# Shaping a minibinder against a RICIN domain-containing protein

The starting design is a helical minibinder of 82 residues that lies with its second and third helices across loops and strands of its target, a RICIN domain-containing protein from Streptomycetaceae. Every structure and binding outcome described here is computed by prediction; none is measured.

Target sequence: MLKTGKIALAFAAGLLASAFAATAPTASAAPAADFAVVKSVEYGSYLHPEPDRSVVLGDPHEWVFTRTPSGAYMIRTSNLPGAPCLTSEGDGQPVVVAVCRRPGVGGQYWRLTHTDPDQSNPVLIESADYPDEVLEAHGTGTMVTLESKTNHTDQQWEVSGPEED

Starting design: MSEFERILKELLELLEDWANGKISLEEYKKLSKELRKLLREFPDKQEIIDYAYNFAYEVYLSYVKGMSAKEAYEKKKKKYLN

The two are predicted to dock like this:
Amino acid sequence: MLKTGKIALAFAAGLLASAFAATAPTASAAPAADFAVVKSVEYGSYLHPEPDRSVVLGDPHEWVFTRTPSGAYMIRTSNLPGAPCLTSEGDGQPVVVAVCRRPGVGGQYWRLTHTDPDQSNPVLIESADYPDEVLEAHGTGTMVTLESKTNHTDQQWEVSGPEED
Amino acid sequence: MSEFERILKELLELLEDWANGKISLEEYKKLSKELRKLLREFPDKQEIIDYAYNFAYEVYLSYVKGMSAKEAYEKKKKKYLN
Repeated sequence: MLKTGKIALAFAAGLLASAFAATAPTASAAPAADFAVVKSVEYGSYLHPEPDRSVVLGDPHEWVFTRTPSGAYMIRTSNLPGAPCLTSEGDGQPVVVAVCRRPGVGGQYWRLTHTDPDQSNPVLIESADYPDEVLEAHGTGTMVTLESKTNHTDQQWEVSGPEED
Repeated sequence: MSEFERILKELLELLEDWANGKISLEEYKKLSKELRKLLREFPDKQEIIDYAYNFAYEVYLSYVKGMSAKEAYEKKKKKYLN
């Protein structure tokens, strides 16, 4: 018998009340989760979360993209306990992973913008929270940052499913 | 008990089991990942799911920073479970 089961019910009650205060129509378009690796066009290495919160270019990591009603994504880790969210902390700052926060608490909502309208990749990964700011790579093994859009290949990413073809 | 509540209960049990040394961190990571896959089938419950995830992440992050898993769990339990 699990004592935390009663605690889970308390969570459900409290969070459901908060969620119900949001607009109900957006909930009818419940977001679908997509699983993807995120490869730097410039460097060929991948967006990768470290145990210490940092996000670097490194080995493939399967991110979970959850579309919100606005069309932006929350981007969660798949292999870290608690599935923390990709998070921007402002212009020029390294991105990190952090506890996932509700809409309007900033930094965790992303839009994928095609660099070529005729192709699914590459994309810019744009902050929905910091206008005109995108993910930028700085080399394998280095931290990824949020930067003003330049459309250089260090800001371009290939987002693809885990069974890459 | 609903299927959602059962899965969420099992997820919280895994966190406690890891914190108490009943399973290893690697076992916890593997098993909790599978439960999180199941919870993705309940998008209407995402806010409560995120609350439980955030509890687990804060425990894990405290552990990565050098606190024992048991101490981290007990400290964060007070924050998340009142």

The binder's Tyr28, Lys29 and Tyr60 gather around target Pro81. Along binder helix 2, Lys33 and Arg36 hydrogen-bond to the same target loop, while Arg40 rests on target Phe35 and Val64. On binder helix 3, Asp50 forms a salt bridge with target Arg76, Tyr53 covers target Gly82 and Ala83, and Asn54 and Tyr57 meet target Val99. Helix 1 touches Leu2 in the target's N-terminal segment.

Each mutant is made from the best design so far, the incumbent, and compared with it.

## Helix 1 and the start of helix 3

Q: Binder Ile48, on helix 3, just grazes target Phe11. What does Ile48Phe do?

A: Predicted binding is much weaker, so the starting design stays. The binder moves, and Phe48 finds no lasting partner on the target. The bulky ring may disturb how the helices settle, though the contacts do not show a cause.

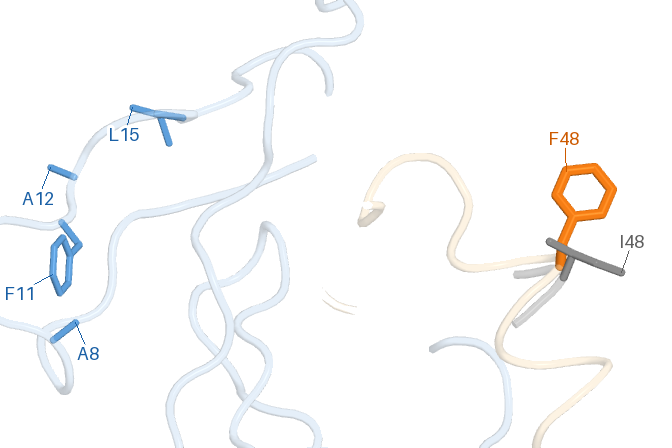
Ile48Phe, with the old side chain in gray, the new one in orange, and target Ala8, Phe11, Ala12 and Leu15 in blue. These views use one predicted model apiece and draw its polar contacts as dashes; the description keeps to bonds found in a majority of the models.

Q: Binder Gln46 brushes target Arg76. How does Gln46Lys fare?

A: The modelled interface deteriorates, and the swap is dropped. Lys46 puts a positive charge near the positive Arg76, and the binder changes position. Repulsion is the likely reason, especially as this arginine is also the partner of binder Asp50.

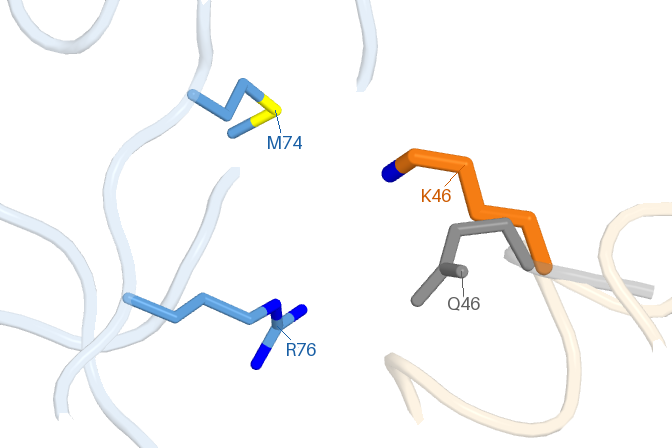
Gln46Lys, shown with target Met74 and Arg76.

Q: On helix 1, binder Leu8 has no consistent contact with the target. What follows from Leu8Met?

A: Predicted affinity is lower, and leucine stays. In an altered pose, Met8 lies against target Ala12. That added contact does not explain the loss, but it shows that reaching the target is not enough to make a swap useful.

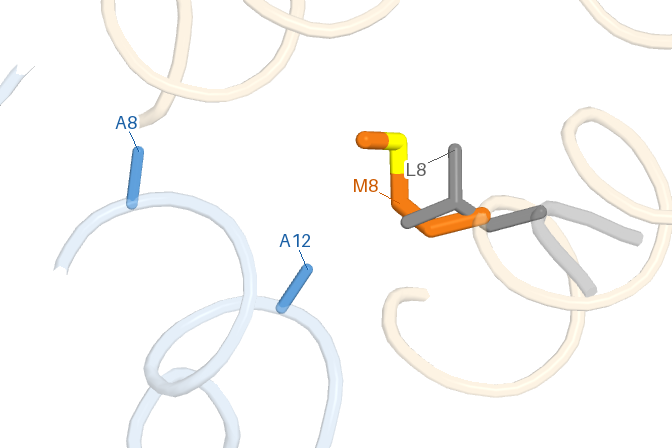
Leu8Met, shown with target Ala8 and Ala12.

Q: Binder Leu11, also on helix 1, likewise lacks a regular target partner. What about Leu11Tyr?

A: This mutant is expected to be a stronger binder and becomes the incumbent, so Tyr11 is carried forward. The longer, aromatic side chain lightly touches target Gly82, and the binder settles differently. With so faint a contact, the benefit may come more from the new seating than from the touch itself.

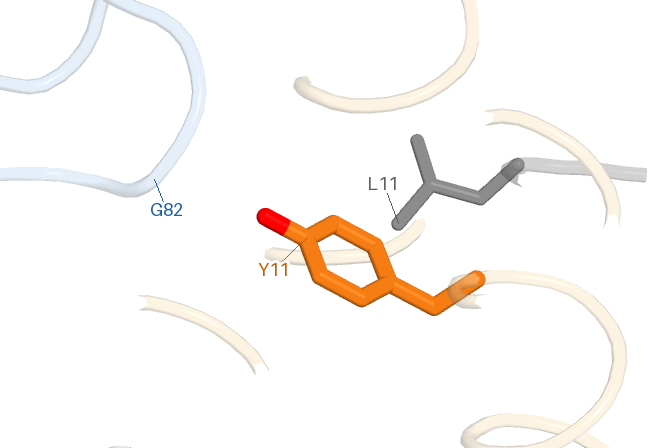
Leu11Tyr, shown with target Gly82.

## The main face and its flanks

Q: Late in helix 3, binder Leu61 leans on target Arg53. What happens with Leu61Tyr?

A: Predicted binding is about the same, and the incumbent stands. Tyr61 touches target Asp52 as well as Arg53, but the binder moves and its Glu58 loses the contact with target Val99 that it has in the incumbent. The gain and the loss may cancel.

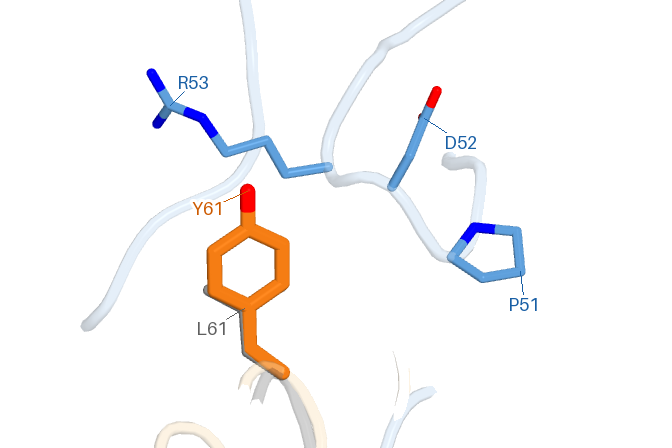
Leu61Tyr, shown with target Pro51, Asp52 and Arg53.

Q: Binder Lys33, on helix 2, lies against target Asn79 and hydrogen-bonds to it. What is the effect of Lys33Leu?

A: The predicted effect is strongly negative, so lysine is kept. Leu33 rests on target Ser78, and its side chain cannot form a hydrogen bond. New contacts elsewhere, from binder Glu47 to target Arg102 and from binder Tyr57 to target Pro81, do not compensate. This polar stretch of the loop appears to need a hydrogen-bonding partner.

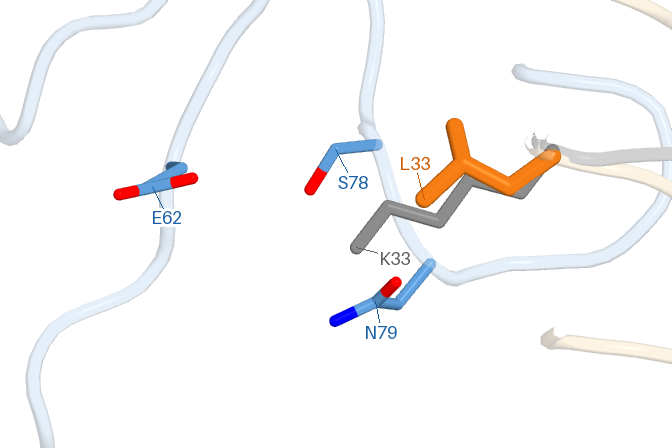
Lys33Leu, shown with target Glu62, Ser78 and Asn79.

Q: Binder Arg40 stretches over target Phe35 and Val64. How does Arg40Ile compare?

A: The mutant is expected to be a weaker binder and is set aside. Ile40 keeps Phe35 but trades Val64 for target Ala33, while binder Lys33 gains a salt bridge with target Glu62. Arginine's long side chain can supply nonpolar contact despite its charged tip, and it probably spans this patch better than a short, branched one.

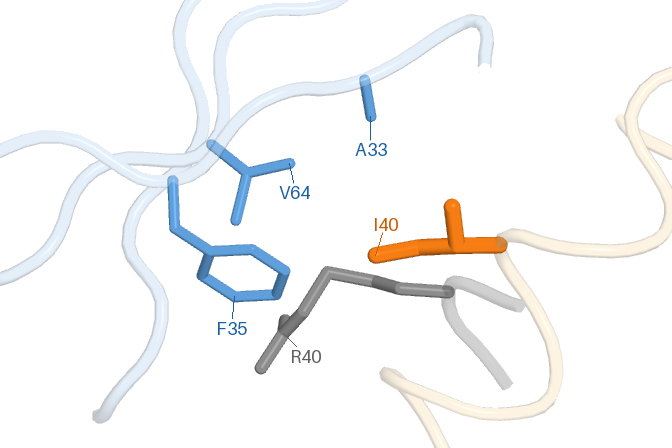
Arg40Ile, shown with target Ala33, Phe35 and Val64.

Q: On helix 4, binder Leu81 makes no sustained contact with the target. Where does Leu81Phe lead?

A: Predicted affinity hardly changes, and the swap is not adopted. Phe81 skims target Phe11, while binder Glu58 comes away from target Val99. A glancing encounter between aromatic residues seems to offer little here.

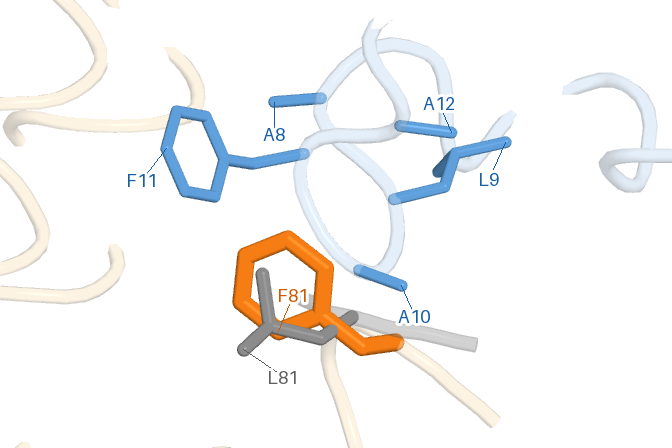
Leu81Phe, shown with the target stretch from Ala8 to Ala12, including Phe11.

Q: Binder Asp50 pairs with target Arg76 in a salt bridge. What comes of Asp50Val?

A: The modelled interface deteriorates sharply, and aspartate stays. Val50 touches target Cys100 but offers Arg76 no opposite charge. As the binder moves, its Lys9 meets target Ile7, its Lys33 pairs with target Glu62, and its Glu58 leaves target Val99. The original bridge probably anchors helix 3 in a way that a charge pair elsewhere cannot replace.

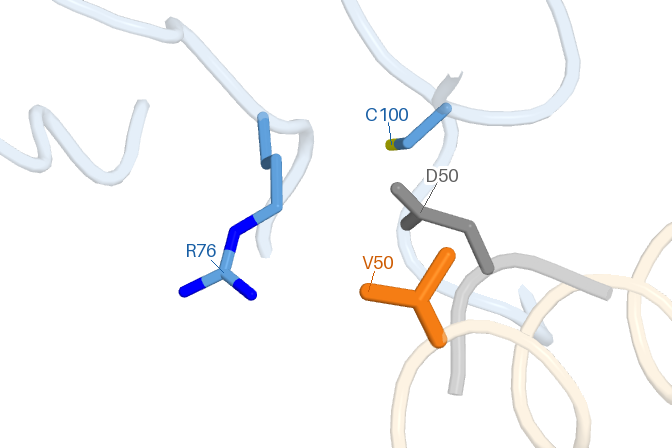
Asp50Val, shown with target Arg76 and Cys100.

## Helix 3 and the target's N-terminal segment

Q: Binder Tyr57 sits among target Gly82, Pro84, Ala98 and Val99. What does Tyr57Phe change?

A: Predicted binding is weaker, so tyrosine remains. Phe57 keeps Gly82, Pro84 and Ala98 but loses Val99 as the binder repositions. The two side chains differ only by a hydroxyl, which may help fill the site or orient the ring.

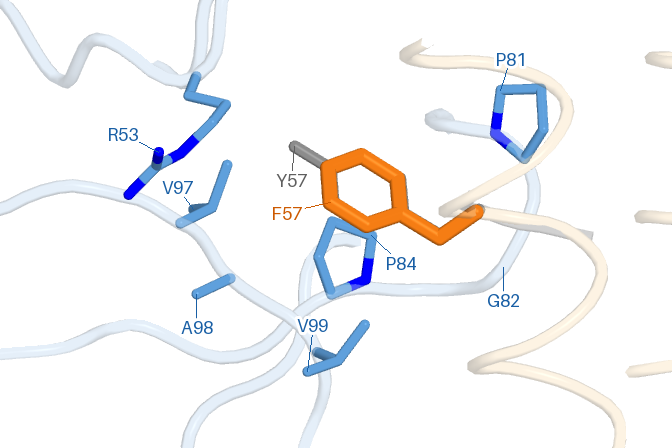
Tyr57Phe, shown with target residues including Gly82, Pro84, Ala98 and Val99.

Q: Binder Glu47 touches target Thr4 and forms a hydrogen bond with it. How does Glu47His turn out?

A: The predicted effect is neutral, leaving the incumbent in place. The pose changes, and His47 has no persistent target contact. The bond to Thr4 therefore looks dispensable, in contrast to the one between binder Lys33 and target Asn79.

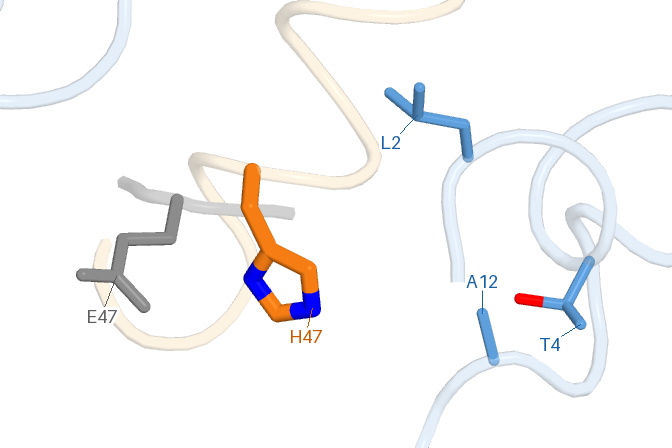
Glu47His, shown with target Leu2, Thr4 and Ala12.

Q: In the incumbent, binder Leu8 now rests against target Phe11. What results from Leu8Lys?

A: There is little change in predicted affinity, and leucine is retained. Lys8 does not stay in touch with the target. Giving up this hydrophobic contact at no clear cost suggests that Phe11 contributes little.

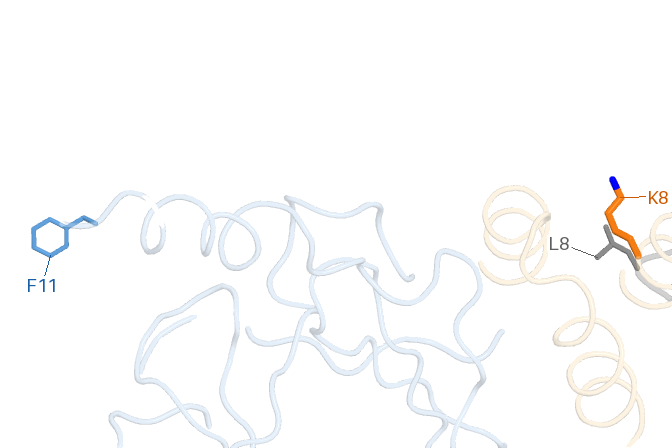
Leu8Lys, shown with target Phe11.

Q: Binder Leu61 still lies against target Arg53. What does Leu61His bring?

A: Predicted affinity is lower, and the swap is discarded. His61 still meets Arg53, while the binder moves and its Glu47 reaches target Arg102. Since tyrosine is tolerated here, a ring as such is unlikely to be the trouble. Histidine may offer the arginine less nonpolar surface than either leucine or tyrosine.

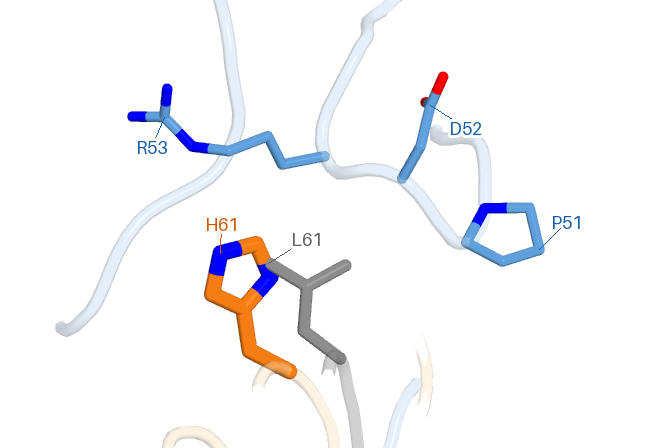
Leu61His, shown with target Pro51, Asp52 and Arg53.

## The target's Pro81 loop and the outer rim

Q: Binder Tyr60 presses against target Pro81. What happens with Tyr60Arg?

A: This mutant is expected to be a far weaker binder, and tyrosine stays. The prediction cannot place the binder reliably, so no contacts can be assigned to Arg60. Aromatic rings stack well on proline, and a flexible, charged side chain probably fails to reproduce that fit.

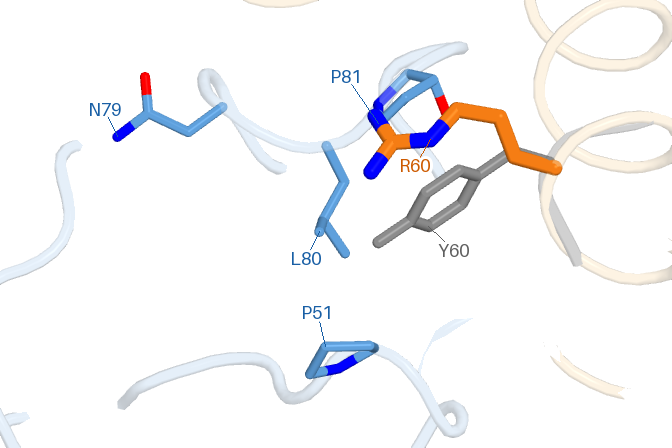
Tyr60Arg, with the mutant overlaid on the earlier design's pose, shown with target Pro51, Asn79, Leu80 and Pro81.

Q: Back on helix 1, binder Leu8 contacts target Phe11. How does Leu8Tyr do?

A: The modelled interface is about as good as before, and the incumbent holds. The binder adjusts its position, and Tyr8 has no dependable target partner. With methionine unfavorable in the starting design, and lysine and tyrosine neutral in this one, the position seems to have little to offer.

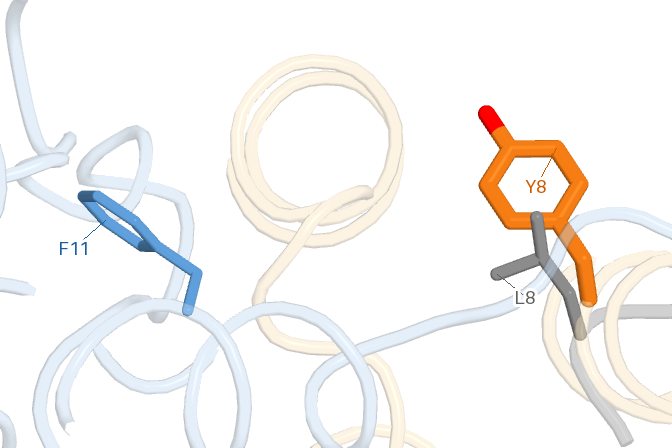
Leu8Tyr, shown with target Phe11.

Q: Binder Tyr53 lies over target Gly82 and Ala83. What is the outcome of Tyr53Asn?

A: Predicted binding is stronger, and Asn53 joins Tyr11 in the new incumbent. The binder reseats, with Asn53 touching Gly82 but no longer Ala83. A smaller, polar side chain may let helix 3 fit more comfortably against the loop, although the contacts alone do not explain the gain.

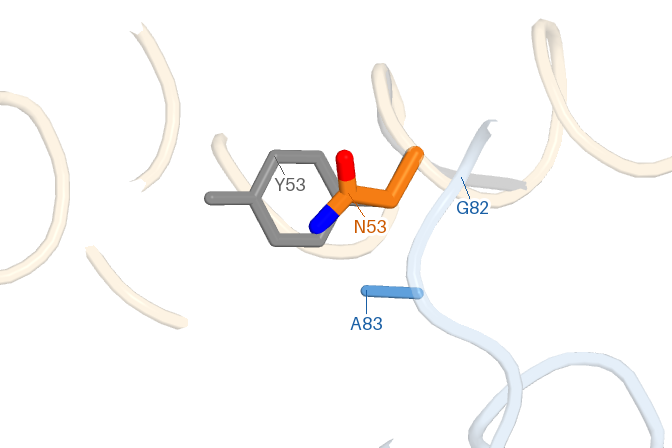
Tyr53Asn, with the old binder overlaid on the new pose, shown with target Gly82 and Ala83.

Q: In this incumbent, binder Ile48 has no stable contact with the target. What does Ile48Glu do?

A: Predicted binding is essentially unchanged, so isoleucine remains. The pose alters, but Glu48 does not engage the target either. The earlier loss with phenylalanine may thus reflect ring bulk more than a need for isoleucine, though the two swaps are made in different backgrounds.

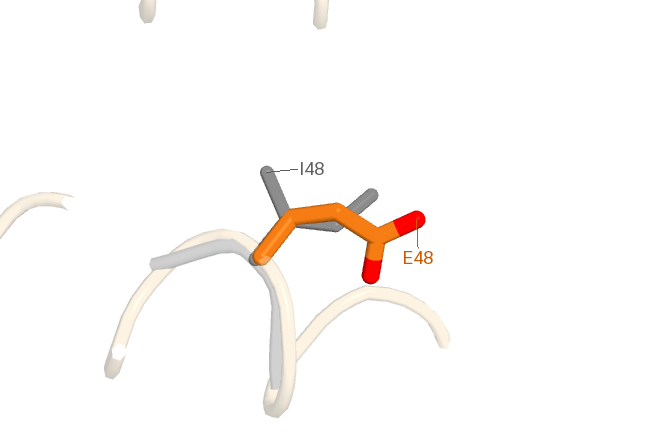
Ile48Glu, with no target residue near enough to be drawn.

## The whole interface

The best design overall carries Leu11Tyr and Tyr53Asn. Its predicted binding is far stronger than that of the starting design, and its interface is modelled with confidence.

Final design: MSEFERILKEYLELLEDWANGKISLEEYKKLSKELRKLLREFPDKQEIIDYANNFAYEVYLSYVKGMSAKEAYEKKKKKYLN

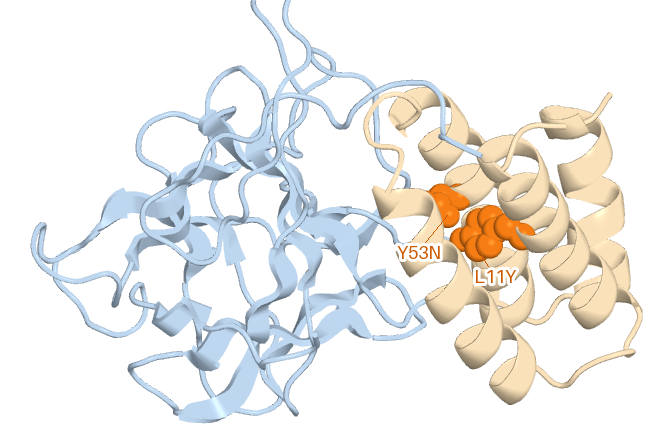
The final complex, with the target in pale blue, the binder in pale orange, and the side chains that differ from the start as orange spheres.

The predictions favor a binder that grips the target loop from Ser78 to Pro84 and the strands beside it. The largest losses at this site point to an aromatic ring at binder position 60 against target Pro81, an acidic side chain at 50 facing target Arg76, and a hydrogen-bonding one such as lysine at 33 for target Asn79. The predictions also prefer tyrosine to phenylalanine at binder position 57, a long arginine at 40 over target Phe35 and Val64, and leucine or tyrosine at 61 against target Arg53. Tyrosine at binder position 11 and the smaller asparagine at 53 each help, perhaps by improving the seating around target Gly82.

Other contacts support the final model but are untested by swaps. Binder Arg36 hydrogen-bonds to the backbone of target Ser78 and Leu80, and binder Asn54 to that of target Cys100. Binder Tyr28 and Lys29 flank target Pro81, while binder Glu58 and Val64 meet target Val99 and Pro51, respectively.

The predictions disfavor hydrophobic replacements for the binder's Lys33 and Asp50, a positive charge beside target Arg76, and, in the binder, arginine at 60, histidine at 61 or a bulky ring at 48. They also give little reason to pursue the target's N-terminal segment, which is absent from the final interface's main contacts.